# Shaping a nanobody against a sulfur carrier protein

An aromatic ring stands out among the small residues of this target's C-terminal tail: a phenylalanine, just after two prolines. The target is the molybdopterin synthase sulfur carrier subunit from Bacteroidota, and the binder is a 123-residue nanobody. All structures and binding effects described here are predicted by computer, not measured in a laboratory.

Target sequence: MKILVFGQLTDIFGDSFVRMRDIPDTDTMVKRLEENYPALKKMKYLIAIDKEIVRENTLLSESCEISLLPPFSGG

Starting nanobody: DVQLVESGGGLVQPGGSLRLSCAASGFTIINYPMGWFRQAPGKEREFIGAIMPGVGDTFYAVSVKGRFTISRDNSKNTLYLQMNSLRPEDTAVYYCAAFVEDPYRPGVYETYWGQGTLVTVSS

Numbering runs sequentially along each chain, without an antibody scheme. At the start, binder P33, F37, A50, M52, F99 and T111 surround that phenylalanine, target F72. Binder F59 covers a second patch, formed by target F6, A48, K51, S67 and L69. Each candidate makes its swaps in the running best, initially the starting nanobody, and is compared with it.

## M34Y/M52I/T111V

Briefly: what does M34Y/M52I/T111V do to binding?

Result: It is predicted to impair it, so the swaps are dropped. Binder M52 in CDR2 lies against target F6, P70 and F72. Binder T111 in CDR3 hydrogen-bonds to the F72 backbone, while M34 in CDR1 only grazes that residue. The candidate cannot be placed reliably. Valine's lack of a hydroxyl may matter, as may isoleucine's stiffer, branched shape.

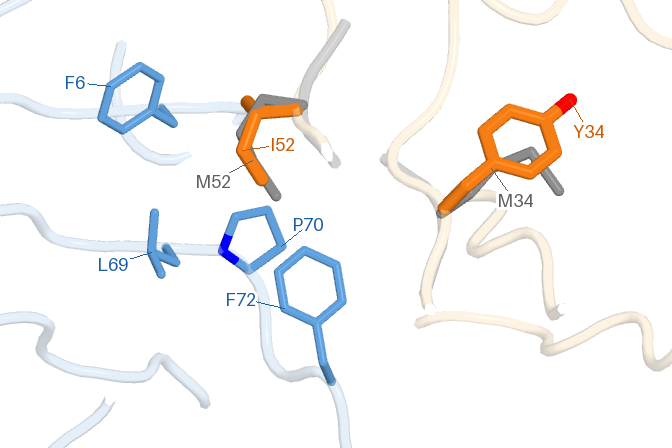
M52I and M34Y near target F6, L69, P70 and F72, with old side chains gray, new ones orange and target residues blue. Only one of the repeated predictions is pictured each time, with dashes for its possible hydrogen bonds; the description keeps to bonds found in a majority of the models.

## F99W/Y109T

Quick question: does F99W/Y109T make the nanobody bind better?

Result: No, predicted binding stays about the same, and the start remains the running best. In CDR3, F99 contacts target Q8, P70, P71 and F72, whereas tryptophan keeps only F72. Threonine gives up Y109's contact with target Q8, and binder P33 loses its packing too. The contacts do not explain why these losses cost so little.

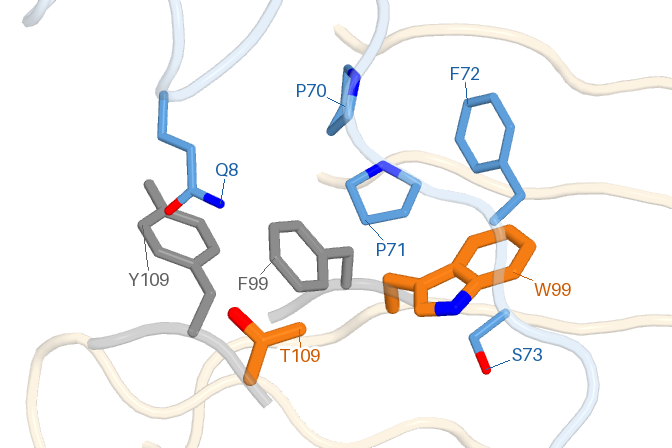
F99W and Y109T beside target Q8, P70, P71 and F72.

## P33V/F59M/A97M

If we make P33V/F59M/A97M, do we lose affinity?

Result: Yes, predicted affinity falls sharply, and the candidate is set aside. P33 in CDR1 rests on target P70 and F72, F59 in CDR2 spans the second patch, and A97 in CDR3 just brushes target F72. No dependable bound arrangement emerges afterward. Replacing two rigid rings may loosen the fit at both patches.

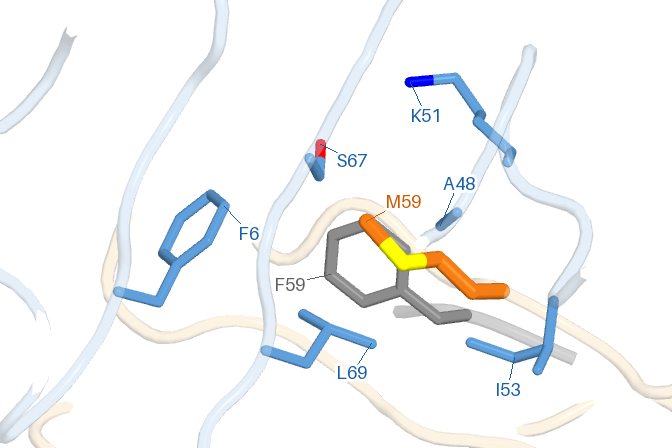
F59M among target F6, A48, K51, S67 and L69.

## F99R/E110R

In short, how does F99R/E110R affect binding?

Result: It greatly improves predicted binding, and this becomes the running best. In CDR3, R99 retains the old phenylalanine's packing against target P71 and F72, and adds hydrogen bonds to target Q8 and the G75 backbone. Arginine's hydrocarbon stem and polar tip seem suited to this mixed surface. Binder position 110 has no lasting contact before or after, but it changes charge, so the credit cannot be divided.

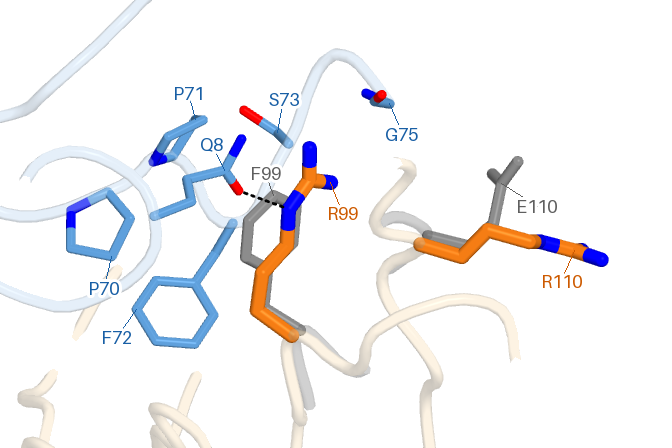
F99R and E110R with target Q8, P71, F72 and G75.

## M52L/Y109F

Does M52L/Y109F strengthen binding?

Result: No, the candidate is predicted to bind far worse and is dropped. Binder M52 now touches target F6, L69 and P70, and binder Y109 leans on target Q8. Both swaps look conservative, yet the complex becomes uncertain. Branched leucine may fit less well than flexible methionine, though the lost tyrosine hydroxyl could also contribute.

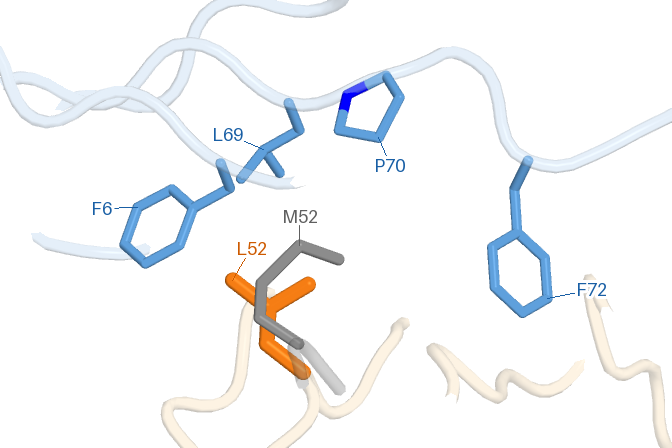
M52L beside target F6, L69, P70 and F72.

## D57L/F59S

Does making D57L/F59S cost affinity?

Result: Yes, computed affinity drops steeply, so neither swap stays. In CDR2, D57 touches target F6 and forms a salt bridge with target K51, beside the patch under binder F59. Leucine cannot pair with lysine's charge, and serine offers little of a ring's surface. These are plausible causes, but the new contacts cannot be assigned.

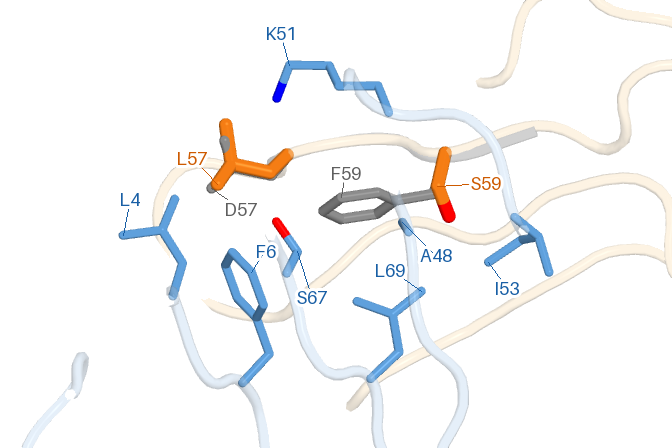
F59S and D57L overlaid on the earlier design's pose, near target F6, A48, K51 and L69.

## T58E/F59A

Briefly: T58E/F59A and binding?

Result: Modelled binding is badly impaired, and the running best stands. Binder T58 only skims target K51, whereas its CDR2 neighbour F59 reaches across the second patch. The candidate finds no convincing placement. Trimming the ring to a methyl group probably leaves a gap that a negative charge near the lysine cannot offset.

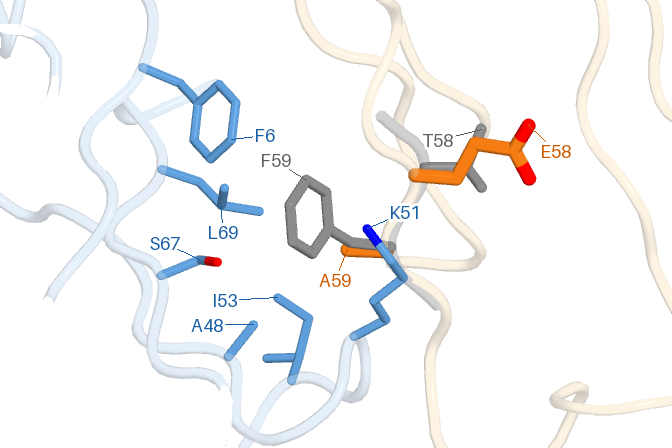
F59A and T58E overlaid on the earlier design's pose, near target F6, K51, S67 and L69.

## G35W/M52T

Does G35W/M52T help the nanobody hold its target?

Result: No, it is expected to bind much worse, and both swaps are discarded. G35 in CDR1 sits at the fringe of target F72, and binder M52 reaches target F6, L69 and P70. With no trustworthy structure for the candidate, the cause is a guess: tryptophan may crowd the site, while threonine may be too short and polar for those hydrophobic partners.

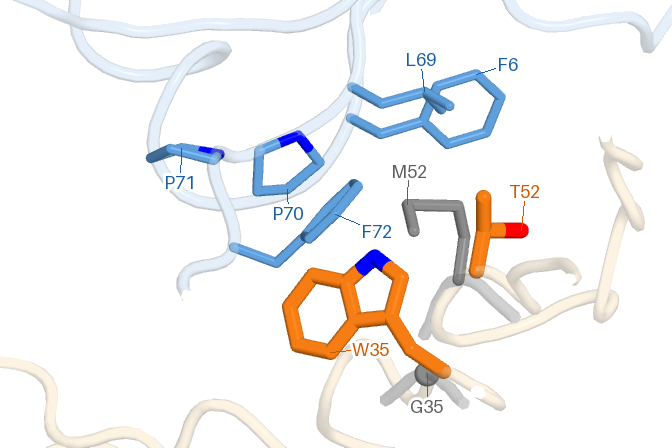
M52T and G35W with target F6, L69, P70 and F72.

## G54R/D57I/E101R

If we make G54R/D57I/E101R, is affinity lost?

Result: No, predicted affinity rises, and all three swaps enter the running best. Binder I57 gives up aspartate's salt bridge but packs against target F6 and K51, presumably using lysine's hydrocarbon stem. Positions 54 in CDR2 and 101 in CDR3 make no persistent contact before or after. Either the packing or the added positive charge could help, and this candidate does not separate them.

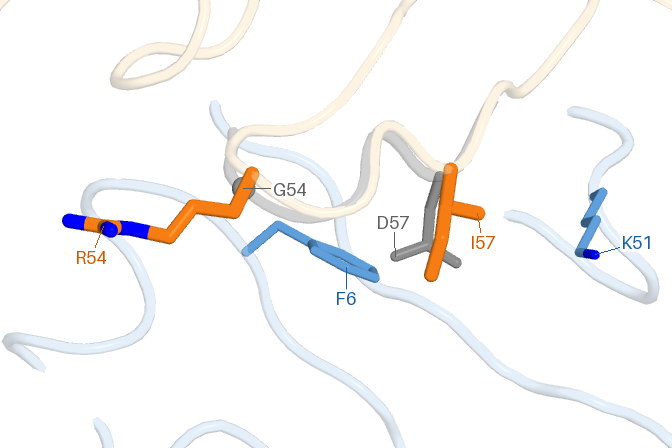
D57I and G54R with target F6 and K51.

## M34F/T58Y/A97F

What is the effect of M34F/T58Y/A97F on binding?

Result: It severely impairs predicted binding and is not kept. Binder M34 and A97 have only glancing contact with target F72, as binder T58 does with target K51. Aromatic rings might seem a way to extend those contacts, but no credible complex results. They may instead disturb the nanobody's own packing.

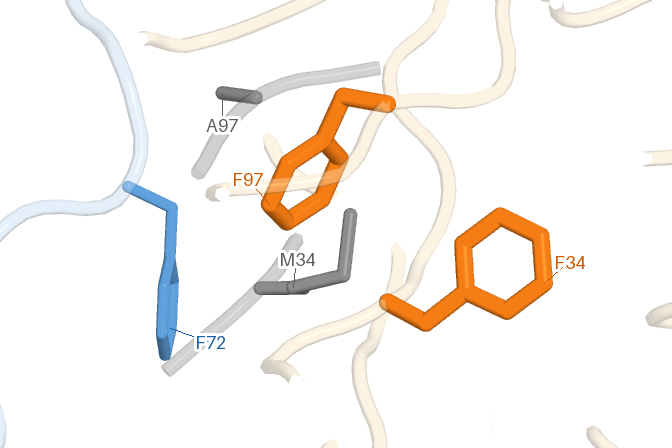
A97F and M34F with target F72.

## P33K/R99L

Quick question: does P33K/R99L give tighter binding?

Result: No, computed binding is far weaker, and the running best is unchanged. Binder P33 now nestles against target G7, P70 and F72, while binder R99 hydrogen-bonds to target Q8 and touches F72. The new arrangement is unresolved. Lysine brings charge to a largely nonpolar spot and leucine's side chain cannot hydrogen-bond, so either may be responsible.

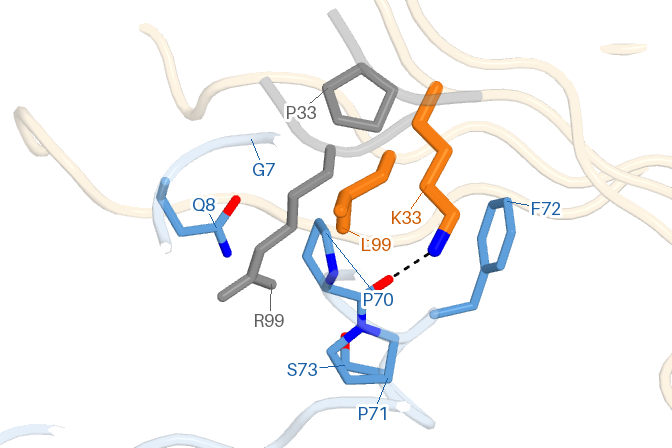
P33K and R99L near target G7, Q8, P70 and F72.

## P33L/M34V/I57W

Do we give up affinity with P33L/M34V/I57W?

Result: Yes, a large loss is predicted, so the swaps are left behind. Leucine replaces the compact binder proline beside target P70 and F72, valine alters a marginal F72 contact, and tryptophan replaces the isoleucine against target F6 and K51. Extra bulk at both patches may spoil the fit, though the model is too uncertain to show this.

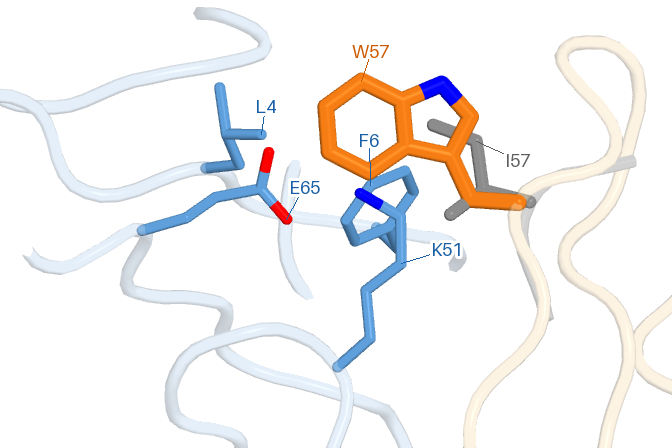
I57W near target L4, F6, K51 and E65.

## Y109A/T111L

In brief, what happens to binding with Y109A/T111L?

Result: It is strongly impaired in the prediction, and neither swap is kept. In the running best, Y109 touches target Q8 and hydrogen-bonds to target D11, while T111 both touches target F72 and bonds to its backbone. The candidate has no reliable binding position. Removing both hydroxyls and a ring plausibly loosens CDR3 from the target's helix and tail.

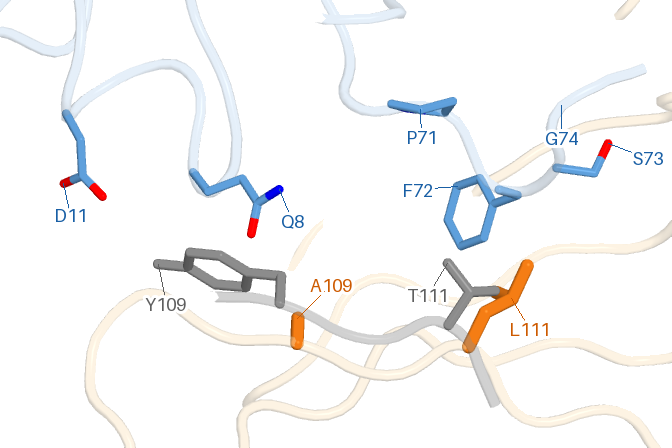
T111L and Y109A with target Q8, D11, F72 and S73.

## F59M/G107E

Does F59M/G107E make a stronger binder?

Result: No, modelled binding is much worse, and the candidate is dropped. Its contacts cannot be established. Methionine is hydrophobic but lacks the flat face that binder F59 lays on the second patch. G107 in CDR3 lies just within reach of target D11, so glutamate there may also bring charge repulsion.

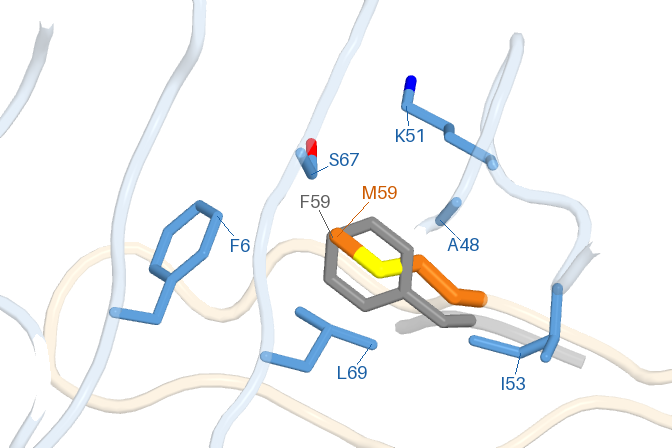
F59M with target F6, A48, K51, I53, S67 and L69.

## A97M/R99H

If we make A97M/R99H, does affinity fall?

Result: Yes, predicted affinity falls a long way, and the running best holds. Binder M97 packs against target F72, which alanine hardly reaches. Binder H99, however, contacts only target P70, losing arginine's hydrogen bond to Q8 and its packing on F72. Histidine may be too short, or methionine may displace it. A new contact does not guarantee a better interface.

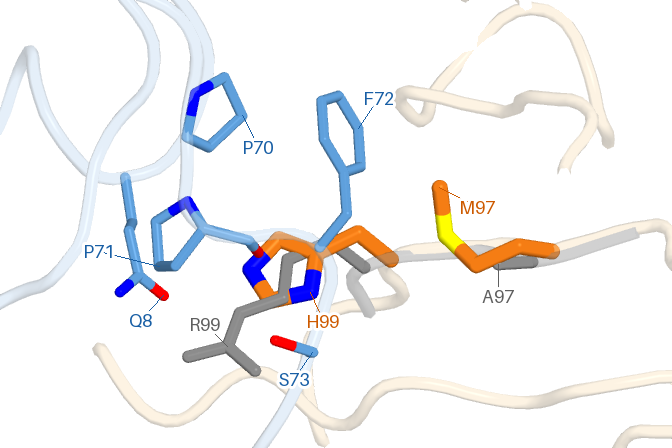
R99H and A97M near target Q8, P70, P71 and F72.

## A50M/F59L

Briefly: how does binding fare with A50M/F59L?

Result: Predicted binding suffers heavily, so both CDR2 swaps are discarded. Small A50 already meets target F72 and may leave no room for methionine. Leucine probably covers the second patch less fully than binder F59. Both are inferences, since the candidate settles into no clear pose.

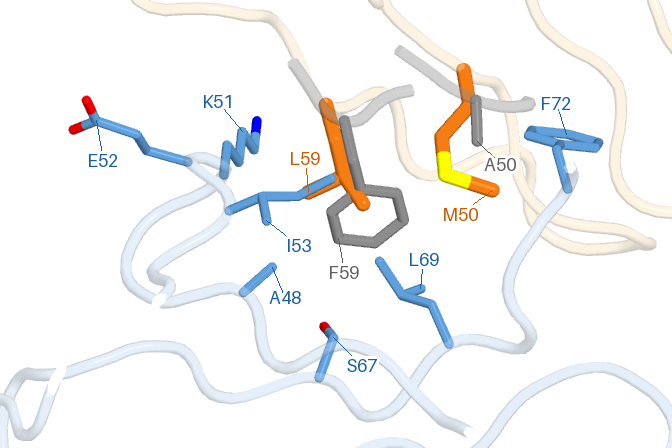
F59L and A50M with target A48, K51, L69 and F72.

## F59M/R99L/R110L

Does the nanobody bind better with F59M/R99L/R110L?

Result: No, it is computed to bind far worse, and nothing carries forward. The swaps remove the binder's ring from the second patch and its hydrogen bond from position 99 to target Q8. Binder R110 has no stable partner here, though its charge could act at a distance. No well-defined complex remains to show which loss matters most.

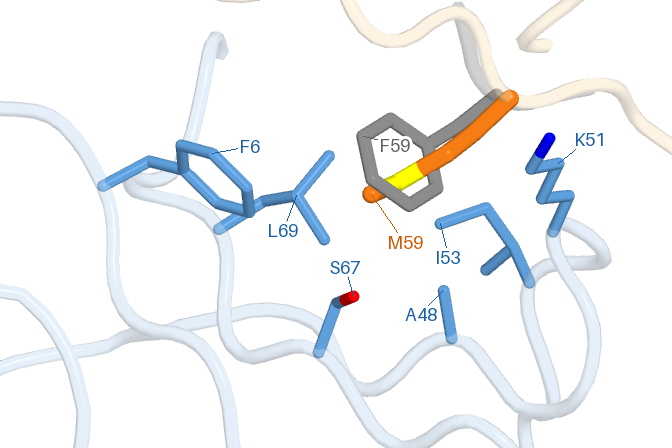
F59M near target F6, A48, K51, S67 and L69.

## I57D/V100I

If we make I57D/V100I, do we lose affinity?

Result: No, we gain predicted affinity, and this becomes the running best. Binder D57 restores the salt bridge to target K51 while still touching F6. Position 100 in CDR3 has no regular contact as either residue, but binder R110 now meets target G75, perhaps through a loop adjustment. Position 57 has changed in both directions within improved candidates, so the salt bridge alone cannot take the credit.

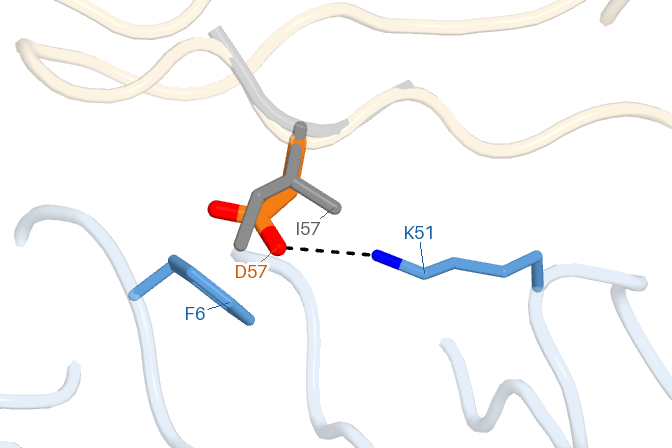
I57D beside target F6 and K51.

## F59Y/R99L/Y109N

In short, what does F59Y/R99L/Y109N do to binding?

Result: It greatly impairs predicted binding and is not adopted. Binder Y59 keeps the ring's contacts and adds a hydrogen bond to target S67. Binder N109 bonds to target Q8 but loses D11. Binder L99 touches target P70 and F72 without arginine's bonds to Q8 and the P71 backbone, and binder R110 leaves target G75. The CDR3 losses may outweigh the new bonds, though tyrosine's own effect is unknown.

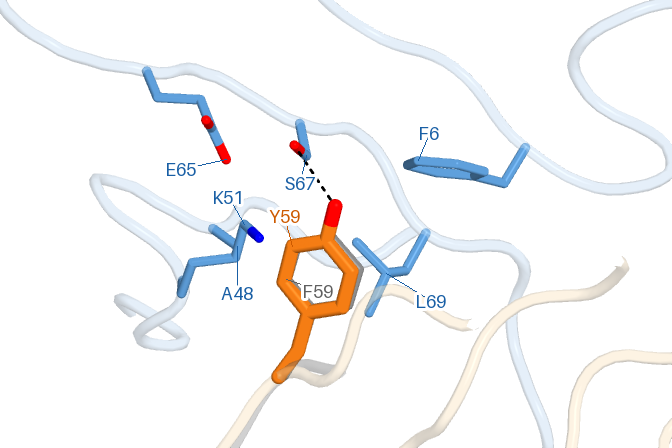
F59Y among target F6, A48, K51, S67 and L69.

## The design with G54R/F99R/V100I/E101R/E110R

The overall best is the I57D/V100I candidate, which carries these five changes from the start and has aspartate back at position 57. It is predicted to bind far better than the starting nanobody, with a confidently modelled interface.

Final nanobody: DVQLVESGGGLVQPGGSLRLSCAASGFTIINYPMGWFRQAPGKEREFIGAIMPRVGDTFYAVSVKGRFTISRDNSKNTLYLQMNSLRPEDTAVYYCAARIRDPYRPGVYRTYWGQGTLVTVSS

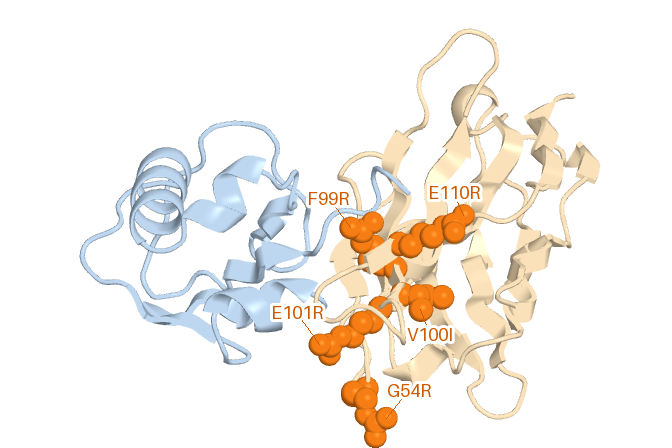
The whole final complex, with the target pale blue, the binder pale orange and side chains that differ from the start as orange spheres.

## What this target wants from a binder

The predictions favor a snug, mostly nonpolar seat for target F72, built from binder P33, F37 and A50, with T111 bonding to the target backbone. At the second patch they favor an aromatic ring at binder position 59 beside flexible M52. Both aspartate and isoleucine appear workable at 57.

The binder's framework supplies contacts that no swap tests. F47 lies against target L46 and I53, Y60 pairs its backbone with target K51 and I53, and K65 forms a salt bridge with target E52.

In CDR3, the predictions favor side chains that both pack and hydrogen-bond: R99 links target Q8 to the tail, and Y109 reaches target Q8 and D11. Arginines at binder positions 54, 101 and 110 accompany gains, though their separate roles are unknown.

The predictions disfavor candidates that lose the ring at binder position 59, replace P33, M52 or T111, exchange R99 for leucine or histidine, or add bulk at 35, 50 or 97. Because every candidate combines swaps, these preferences are patterns across designs and do not prove the effect of any single residue.